The target is region 2 of a sigma-70 protein from Bacteroidales, a member of the family that directs bacterial RNA polymerase to promoters. Its binding site is mostly helical, combining a stretch of nonpolar side chains with a polar loop and several charged residues.

The target sequence is: MNRKKDIEQLFRQHYVKMYNLARCILSDDDESKDVVSEVFAQILADDVVLVPGSEDGYLMRSVRNRCLNLIAHKSVKERVAKLLLDDSDVILSEETDERLDRLLLLIEDLEPPIRQLIFRLRYLQEKSYQEVADEVGVSKVTVFNHLSKAMDWIKEQFK

The starting design, a 90-residue minibinder, is: SEEERRELIDALMSEFLRFGYEEDQKLGGENSPAGRLFRRLDMILFLFVIVGFDPEEELESFKKAAETDPALQEAYEFFKEQYKALAELR

Modelled complex:
């Protein structure tokens, strides 16, 4: 049995429908192709077991979720770029721009979800520790601990 | 050395978090222009540490704001010291 070949056939059977969904959400041809390719690459990398008869639902959900994450990443990148530029013409080196993209993707992968929310409120919405604590329903010390663990995790990924 | 650089980065990240936790309340919430400037520069220096973005122009703009707002003076001196330490390590 050739699992890679089975996944390739699944890809061919579903590609057009997945691409059309991504195209509707993203309105960008190259990004839509990339999203579809990434869904199948992840299935191969994670050895995802698809339940017979549920493949269509899983694939369409996976495409939708990746599209929504990509849109959120772009919004964050635009906000960070605004902070860096501060109405000036700042040209980032290619290396710095690539590292910034890596950082923004890592922020999207922060776990648990409450830690990601806390990080976004503090650093992307410029809220005080108390405001974050009130909005999330936790103490300021809990906010600090989540931010500290988020920073530790980000540093490990950037080695 | 690489180990010394990593240790300094770890120490500076801890100082950013501690300073933010301890001093943030003095500057007011999202409706405080001083509070928003402090948190913006805090984020920019985090980017300097992680991705290597050089915040020299942003620090200079913050300096100008701090000249007219005593609440920002202490934050400016803290950020200036951290930037100087990082820039010397390259």
């Amino acid at each position: 049995m050739n699992r890679k070949k089975d996944i390739e056939q699944l890809f061919r059977q579903h590609y057009v429908k997945m691409y059309n969904l991504a195209r509707c959400i993203l309105s960008d041809d190259d990004e839509s192709k990339d999203v579809v390719s990434e869904v199948f690459a992840q299935i191969l990398a994670d050895d995802v077991v698809l339940v017979p008869g549920s493949e269509d639902g899983y694939l369409m959900r996976s495409v939708r979720n990746r599209c929504l994450n990509l849109i959120a990443h772009k919004s964050v990148k635009e906000r960070v770029a605004k902070l860096l530029l501060d109405d000036s013409d700042v040209i980032l080196s290619e290396e710095t721009d690539e590292r910034l993209d890596r950082l923004l993707l890592l922020i999207e992968d922060l776990e648990p979800p409450i830690r990601q929310l806390i990080f976004r409120l503090r650093y992307l919405q410029e809220k005080s520790y108390q405001e974050v604590a009130d909005e999330v329903g936790v103490s300021k010390v809990t906010v600090f601990n989540h931010l500290s663990k988020a920073m530790d995790w980000i540093k490990e990924q950037f080695k | 050395s690489e180990e010394e650089r990593r240790e300094l980065i770890d120490a500076l990240m801890s100082e950013f978090l501690r300073f933010g936790y301890e001093e943030d309340q003095k500057l007011g919430g999202e409706n405080s222009p001083a509070g928003r400037l402090f948190r913006r520069l805090d984020m920019i220096l985090f980017l300097f540490v992680i991705v290597g973005f050089d915040p020299e122009e942003e620090l200079e703009s913050f300096k100008k704001a701090a000249e007219t707002d005593p609440a920002l003076q202490e934050a400016y001196e803290f950020f200036k010291e951290q930037y100087k330490a990082l820039a010397e390590l390259r």

The structures and binding effects described here all come from computation, and none has been measured.

The binder lays its first two helices across the site. On helix 1, M13, L17 and Y21 follow a target surface that includes M151, F144 and Y129. On helix 2, F46, I50 and V51 meet the target's L103 and nearby nonpolar residues. Charged binder side chains surround the target's R122 and its loop from E126 to S128. Mutations always refer to the binder, and each variant is built on the running best and compared with it.

The first variant is D24E/R39I/M43I. In the starting design, D24 on helix 1 forms a salt bridge with the target's R122, lies against S128 and Y129, and hydrogen bonds to the Y129 backbone. On helix 2, R39 rests on the target's loop with its positive charge close to that of R122, and M43 touches target Y123.

The calculation favors this variant, and it becomes the running best. E24 keeps the salt bridge and the backbone hydrogen bond. I39 covers target R122, E126 and S128 without bringing like charges together, while I43 reaches E126 as well as Y123. Relief of charge repulsion is a plausible contribution, but this comparison cannot divide the credit among the mutations.

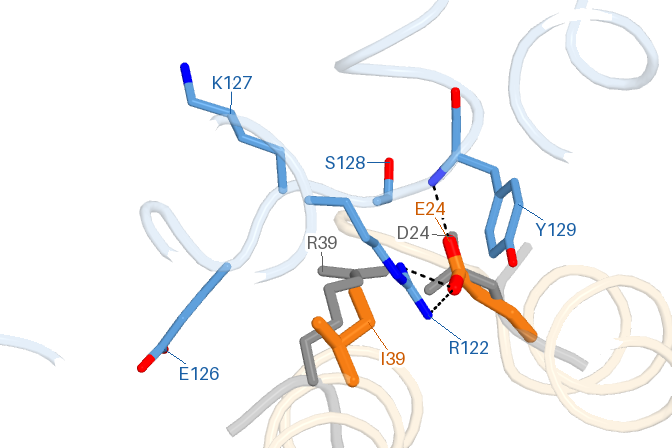
R39I and D24E are shown with target R122, E126, K127, S128 and Y129, with old side chains in gray, new ones in orange and target residues in blue. The close-ups each come from a single predicted structure, whose polar contacts are dashed; the description keeps to bonds found in a majority of the models.

Next comes G20T, at a helix 1 glycine that has no consistent contact with the target. The mutation is predicted to improve binding and is carried forward. T20 only grazes target Y129, so new contact explains little. Glycine makes a helix flexible, and replacing it may steady the stretch that holds the binder's Y21 and E24.

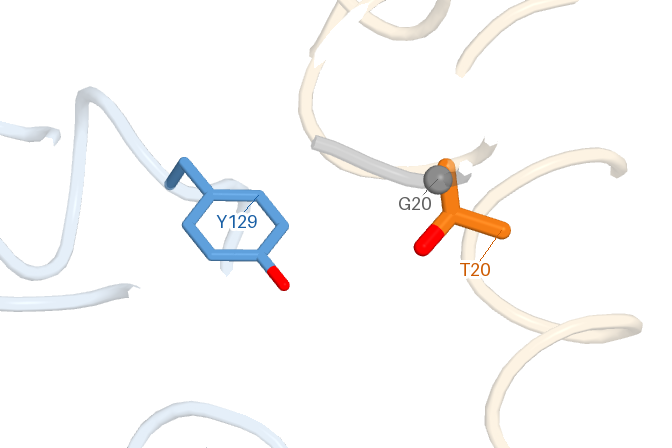
G20T is shown with target Y129.

I39Y puts an aromatic ring in place of the isoleucine lying against target R122, E126 and S128. This variant is disfavored by the calculation, so I39 stays. The tyrosine gains a hydrogen bond to E126 but no longer touches S128, and the binder's E30 and I43 also lose packing against the target's loop. The ring may be too bulky to let its neighbors settle, a cost that an added hydrogen bond need not repay.

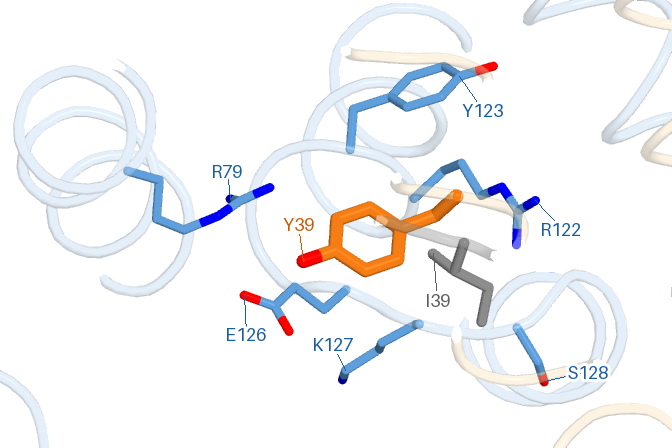
I39Y is shown with target residues including R122, E126 and S128.

Y21L/E24N/R40Y changes both interface helices. Y21 nestles among target Y129, K140, V141 and F144, and E24 holds R122 and the Y129 backbone. R40, on helix 2, pairs with target E126, although it also lies near the positive K82.

The variant is predicted to impair binding severely and is dropped. The modelled complex is too uncertain for any new contacts to be read from it. Losing a well-packed ring together with the charges that form salt bridges could account for the result, but no single mutation can be blamed.

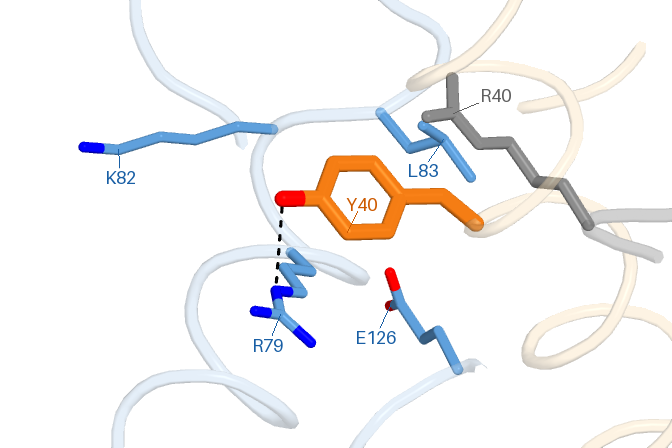
R40Y is shown with target R79, K82, L83 and E126.

R40F changes that arginine alone, removing both its salt bridge with target E126 and its proximity to K82. The calculation disfavors the mutation, and R40 is retained. The phenylalanine finds no lasting partner on the target. Attraction to E126 apparently outweighs any repulsion from K82, and the nonpolar ring offers nothing in exchange.

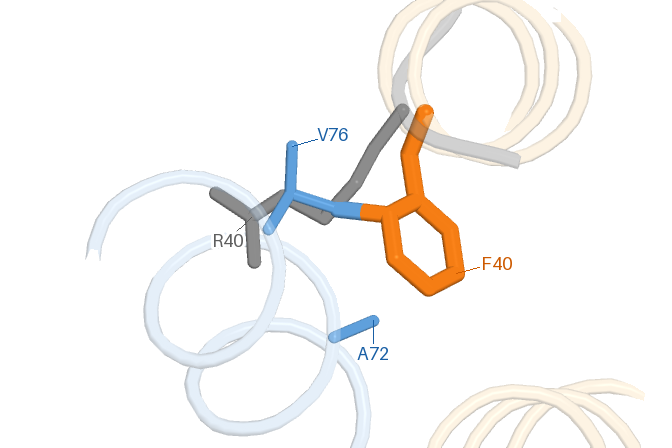
R40F is shown with target A72 and V76, with the old binder superimposed on the new pose.

E24I substitutes a branched hydrocarbon for the glutamate that engages target R122, S128 and the Y129 backbone. Predicted binding is strongly impaired, and the running best is unchanged. I24 makes no stable contact with the target. A carboxylate can both pair with arginine and accept a backbone hydrogen bond, whereas isoleucine can do neither, which probably explains the size of the loss.

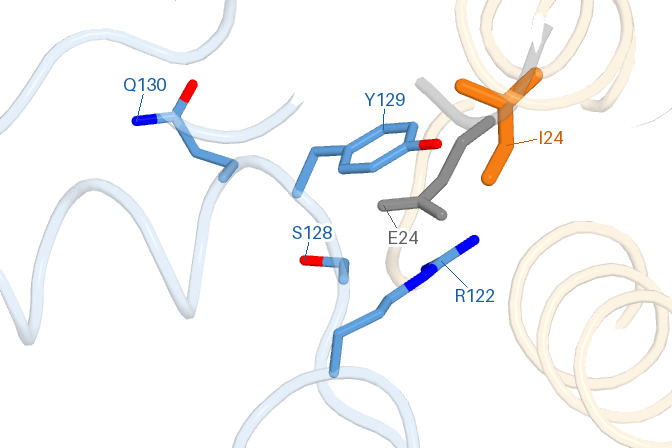
E24I is shown with target R122, S128, Y129 and Q130.

D54T falls in the binder loop after helix 2, where the aspartate has no regular contact with the target. It is disfavored by the calculation and set aside. T54 also stays clear of the target, so the contacts do not explain the result. Aspartate often stabilizes turns and helix starts, and it may serve such a role here.

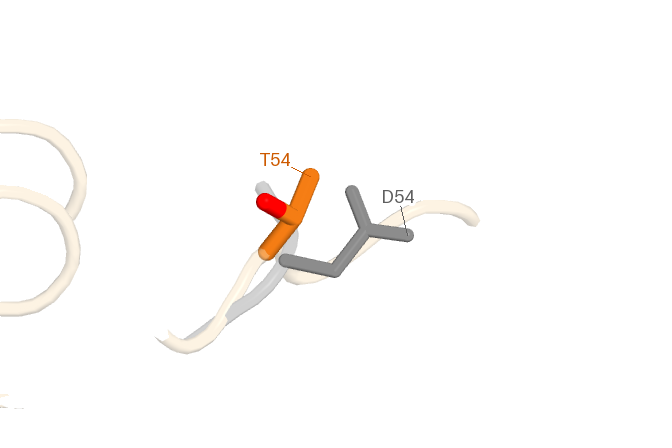
D54T is shown, with no target residue close enough to be drawn.

E24D restores the starting residue, shortening by one carbon the side chain that bridges target R122 and the Y129 backbone. This reversion is predicted to impair binding, so E24 remains. D24 keeps the salt bridge and the hydrogen bond, but it packs against Y129 instead of S128, and the binder's E30 and R36 lose contacts with the target's loop. Charge alone does not seem to be enough. Glutamate's longer reach may let the same bonds form at a spacing that better suits the surrounding residues.

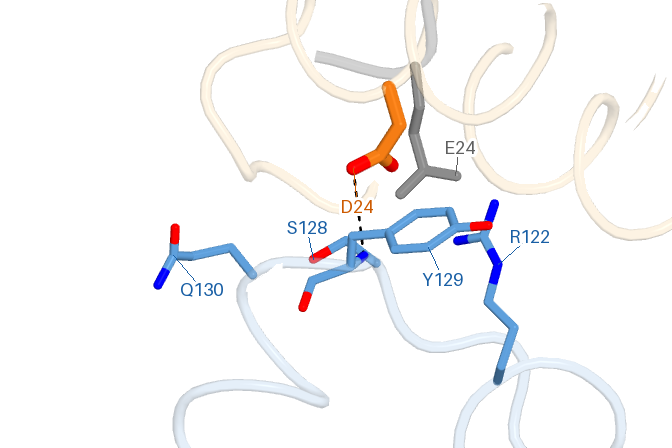
E24D is shown with target R122, S128, Y129 and Q130.

F16L replaces a helix 1 phenylalanine that makes no sustained contact with the target. The calculation favors it, making this variant the running best. L16 does not engage the target either, and the only contact change is that the binder's R6 stops packing against target K159. The interface therefore offers no clear explanation. Leucine is a good helix former and may fit better within the binder itself.

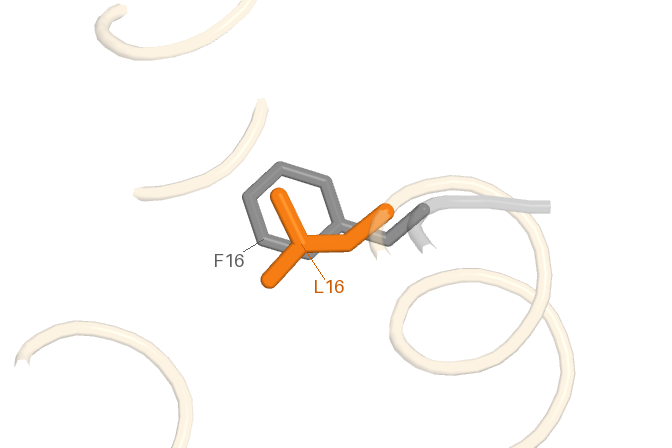
F16L is shown, with no target residue close enough to be drawn.

D10V/Q25M/F53H alters widely separated positions. On helix 1, D10 forms a salt bridge with target K155, and Q25 brushes Q130 and K140. F53, in the loop after helix 2, sits against the target's nonpolar V80, L83 and L100.

The combination is strongly disfavored by the calculation and is not kept. V10 touches K155 without pairing with its charge, and M25 only skims K140. H53 leaves the phenylalanine's partners for target L84, hydrogen bonding to its backbone. Giving up that nonpolar packing is a plausible cause, though the effects of the mutations are not separated.

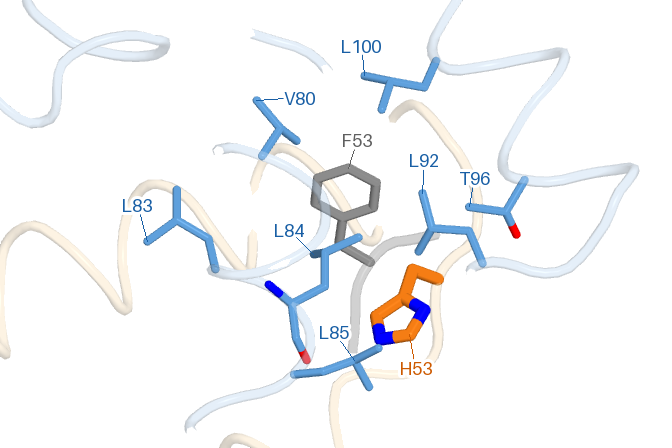
F53H is shown with target residues including V80, L83, L84 and L100.

V51F enlarges the valine at the end of helix 2 that rests against target L100 and L103. A large impairment of binding is predicted, and V51 stays. The phenylalanine still touches both leucines and adds R99, so lost contact is not the explanation. More likely, the space is too tight to hold a rigid ring comfortably.

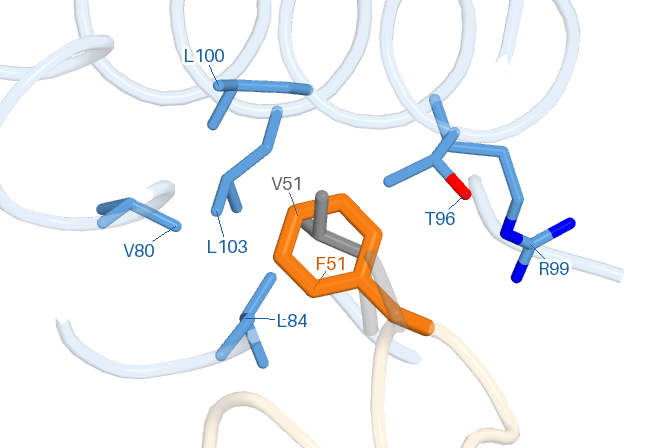
V51F is shown with target residues including R99, L100 and L103.

S61K adds a positive charge on helix 3, where the serine has no persistent target contact. Predicted binding is essentially unchanged, and the mutation is not adopted. K61 finds no partner on the target either, which fits a position outside the interface.

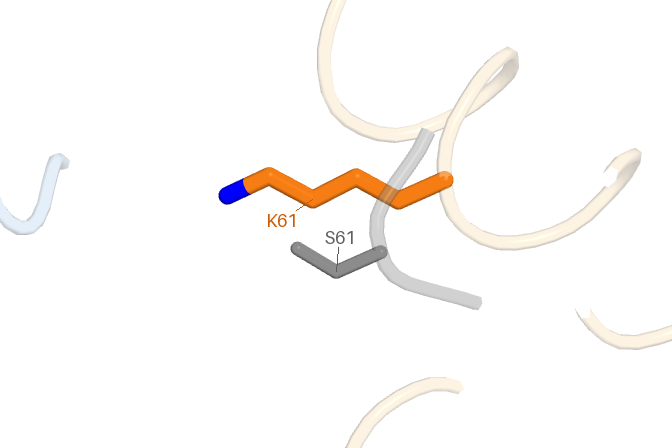
S61K is shown, with no target residue close enough to be drawn.

I39W returns to the isoleucine on helix 2, which in the running best contacts target E126 and S128. The calculation disfavors the tryptophan, leaving I39 in place. W39 touches R122, E126 and S128, and its backbone hydrogen bonds to R122. However, the binder shifts on the target, and its E30 loses hold of S128. As with tyrosine, a large ring seems to gain local contacts at the expense of the surrounding fit.

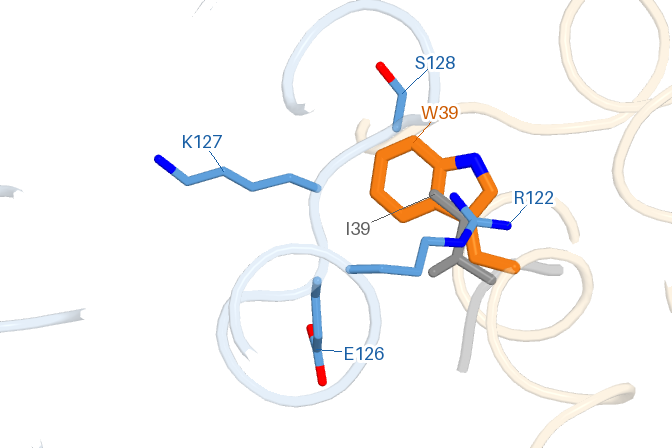
I39W is shown with target R122, E126, K127 and S128.

E30G removes a binder loop side chain that hydrogen bonds to target S128 and lies against S128 and E131. The calculation neither favors nor disfavors it, and the running best stands. G30 makes only glancing contact with those residues. The glutamate's hydrogen bond may be worth little, or it may be offset by the nearby negative charge of E131. Either way, lost E30 contacts are unlikely by themselves to explain the earlier outcomes at positions 24 and 39.

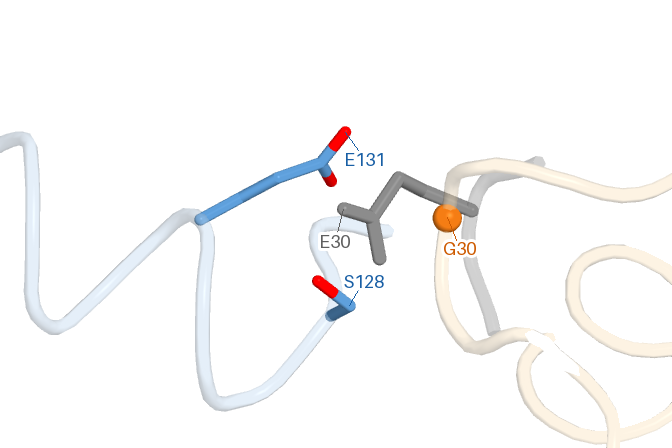
E30G is shown with target S128 and E131, with the old binder superimposed on the new pose.

D10R reverses the charge of the aspartate paired with target K155. It makes no appreciable difference to predicted binding and is not carried forward. R10 lightly touches target D152 and K155. The original salt bridge appears dispensable, perhaps because it is exposed to water. This also suggests that losing it was not the main problem in D10V/Q25M/F53H.

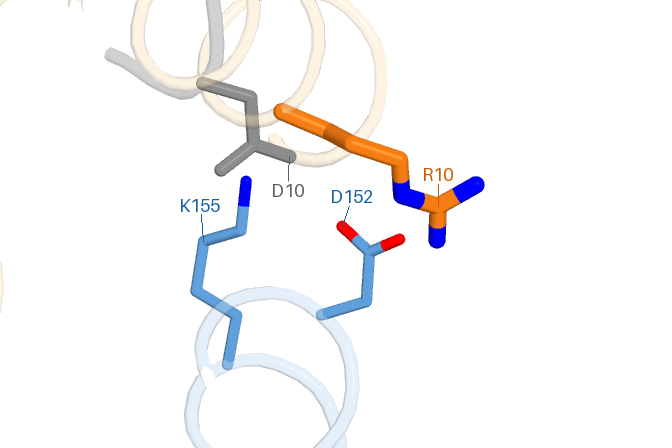
D10R is shown with target D152 and K155.

V51I adds one carbon to the valine that meets target L100 and L103. Binding is predicted to stay about the same, so V51 is kept. I51 contacts both leucines and extends to T96 and R99, while the binder's F53 trades target L83 for L92. The position seems to tolerate modest growth, unlike the step to phenylalanine, without rewarding it.

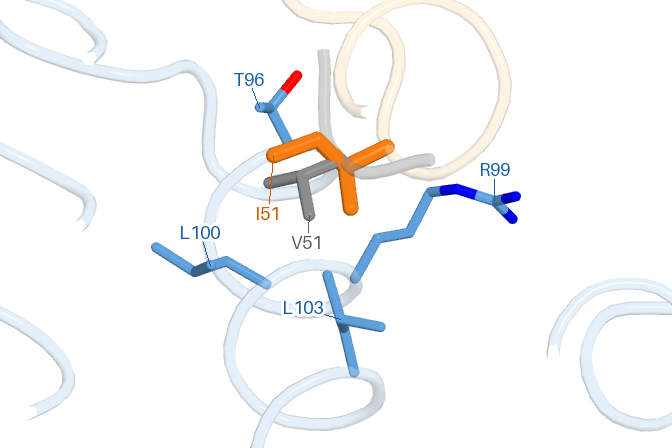
V51I is shown with target T96, R99, L100 and L103.

The best design overall is F16L/G20T/D24E/R39I/M43I. The calculation strongly favors it over the starting design, and its interface is predicted with confidence.

Its sequence is: SEEERRELIDALMSELLRFTYEEEQKLGGENSPAGRLFIRLDIILFLFVIVGFDPEEELESFKKAAETDPALQEAYEFFKEQYKALAELR

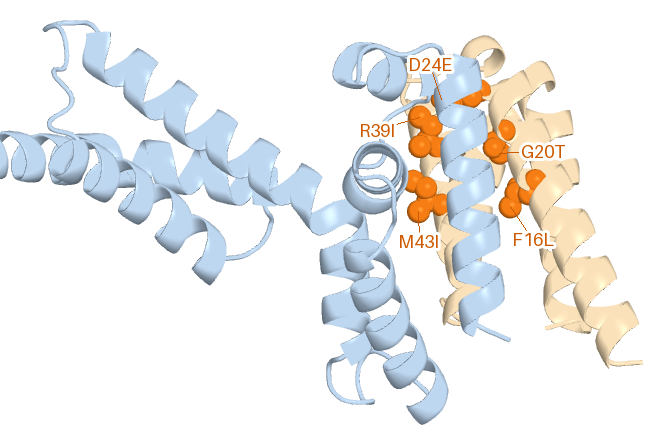
The final complex is shown with the target in pale blue, the binder in pale orange and the side chains that differ from the start as orange spheres.

Around the target's R122 and the adjoining loop, the predictions favor a binder with well-placed charges and compact nonpolar side chains. Position 24 does best with glutamate, which reaches both R122 and the Y129 backbone. Shortening it is disfavored, and making it nonpolar much more so. Arginine at 40 pairs with target E126 and is preferred to phenylalanine. Isoleucine at 39 is preferred to tyrosine or tryptophan, and it sits alongside I43, which was never tested alone.

On the nonpolar surface, the predictions favor valine or isoleucine at 51 against target L100 and L103, and strongly disfavor phenylalanine there. The binder's M13, L17, Y21, F46, I50 and F53 supply much of the remaining packing, and D42 also pairs with target R122. Their individual worth is untested, although the variants that replace Y21 or F53 along with other residues are strongly disfavored.

Positions 10, 30 and 61 tolerate the single mutations tried, while leucine at 16, threonine at 20 and aspartate at 54 are favored despite little or no target contact. Above all, the predictions favor keeping the charge pairs at positions 24 and 40 and avoiding aromatic bulk at 39 and 51, even where a larger side chain would touch more of the target.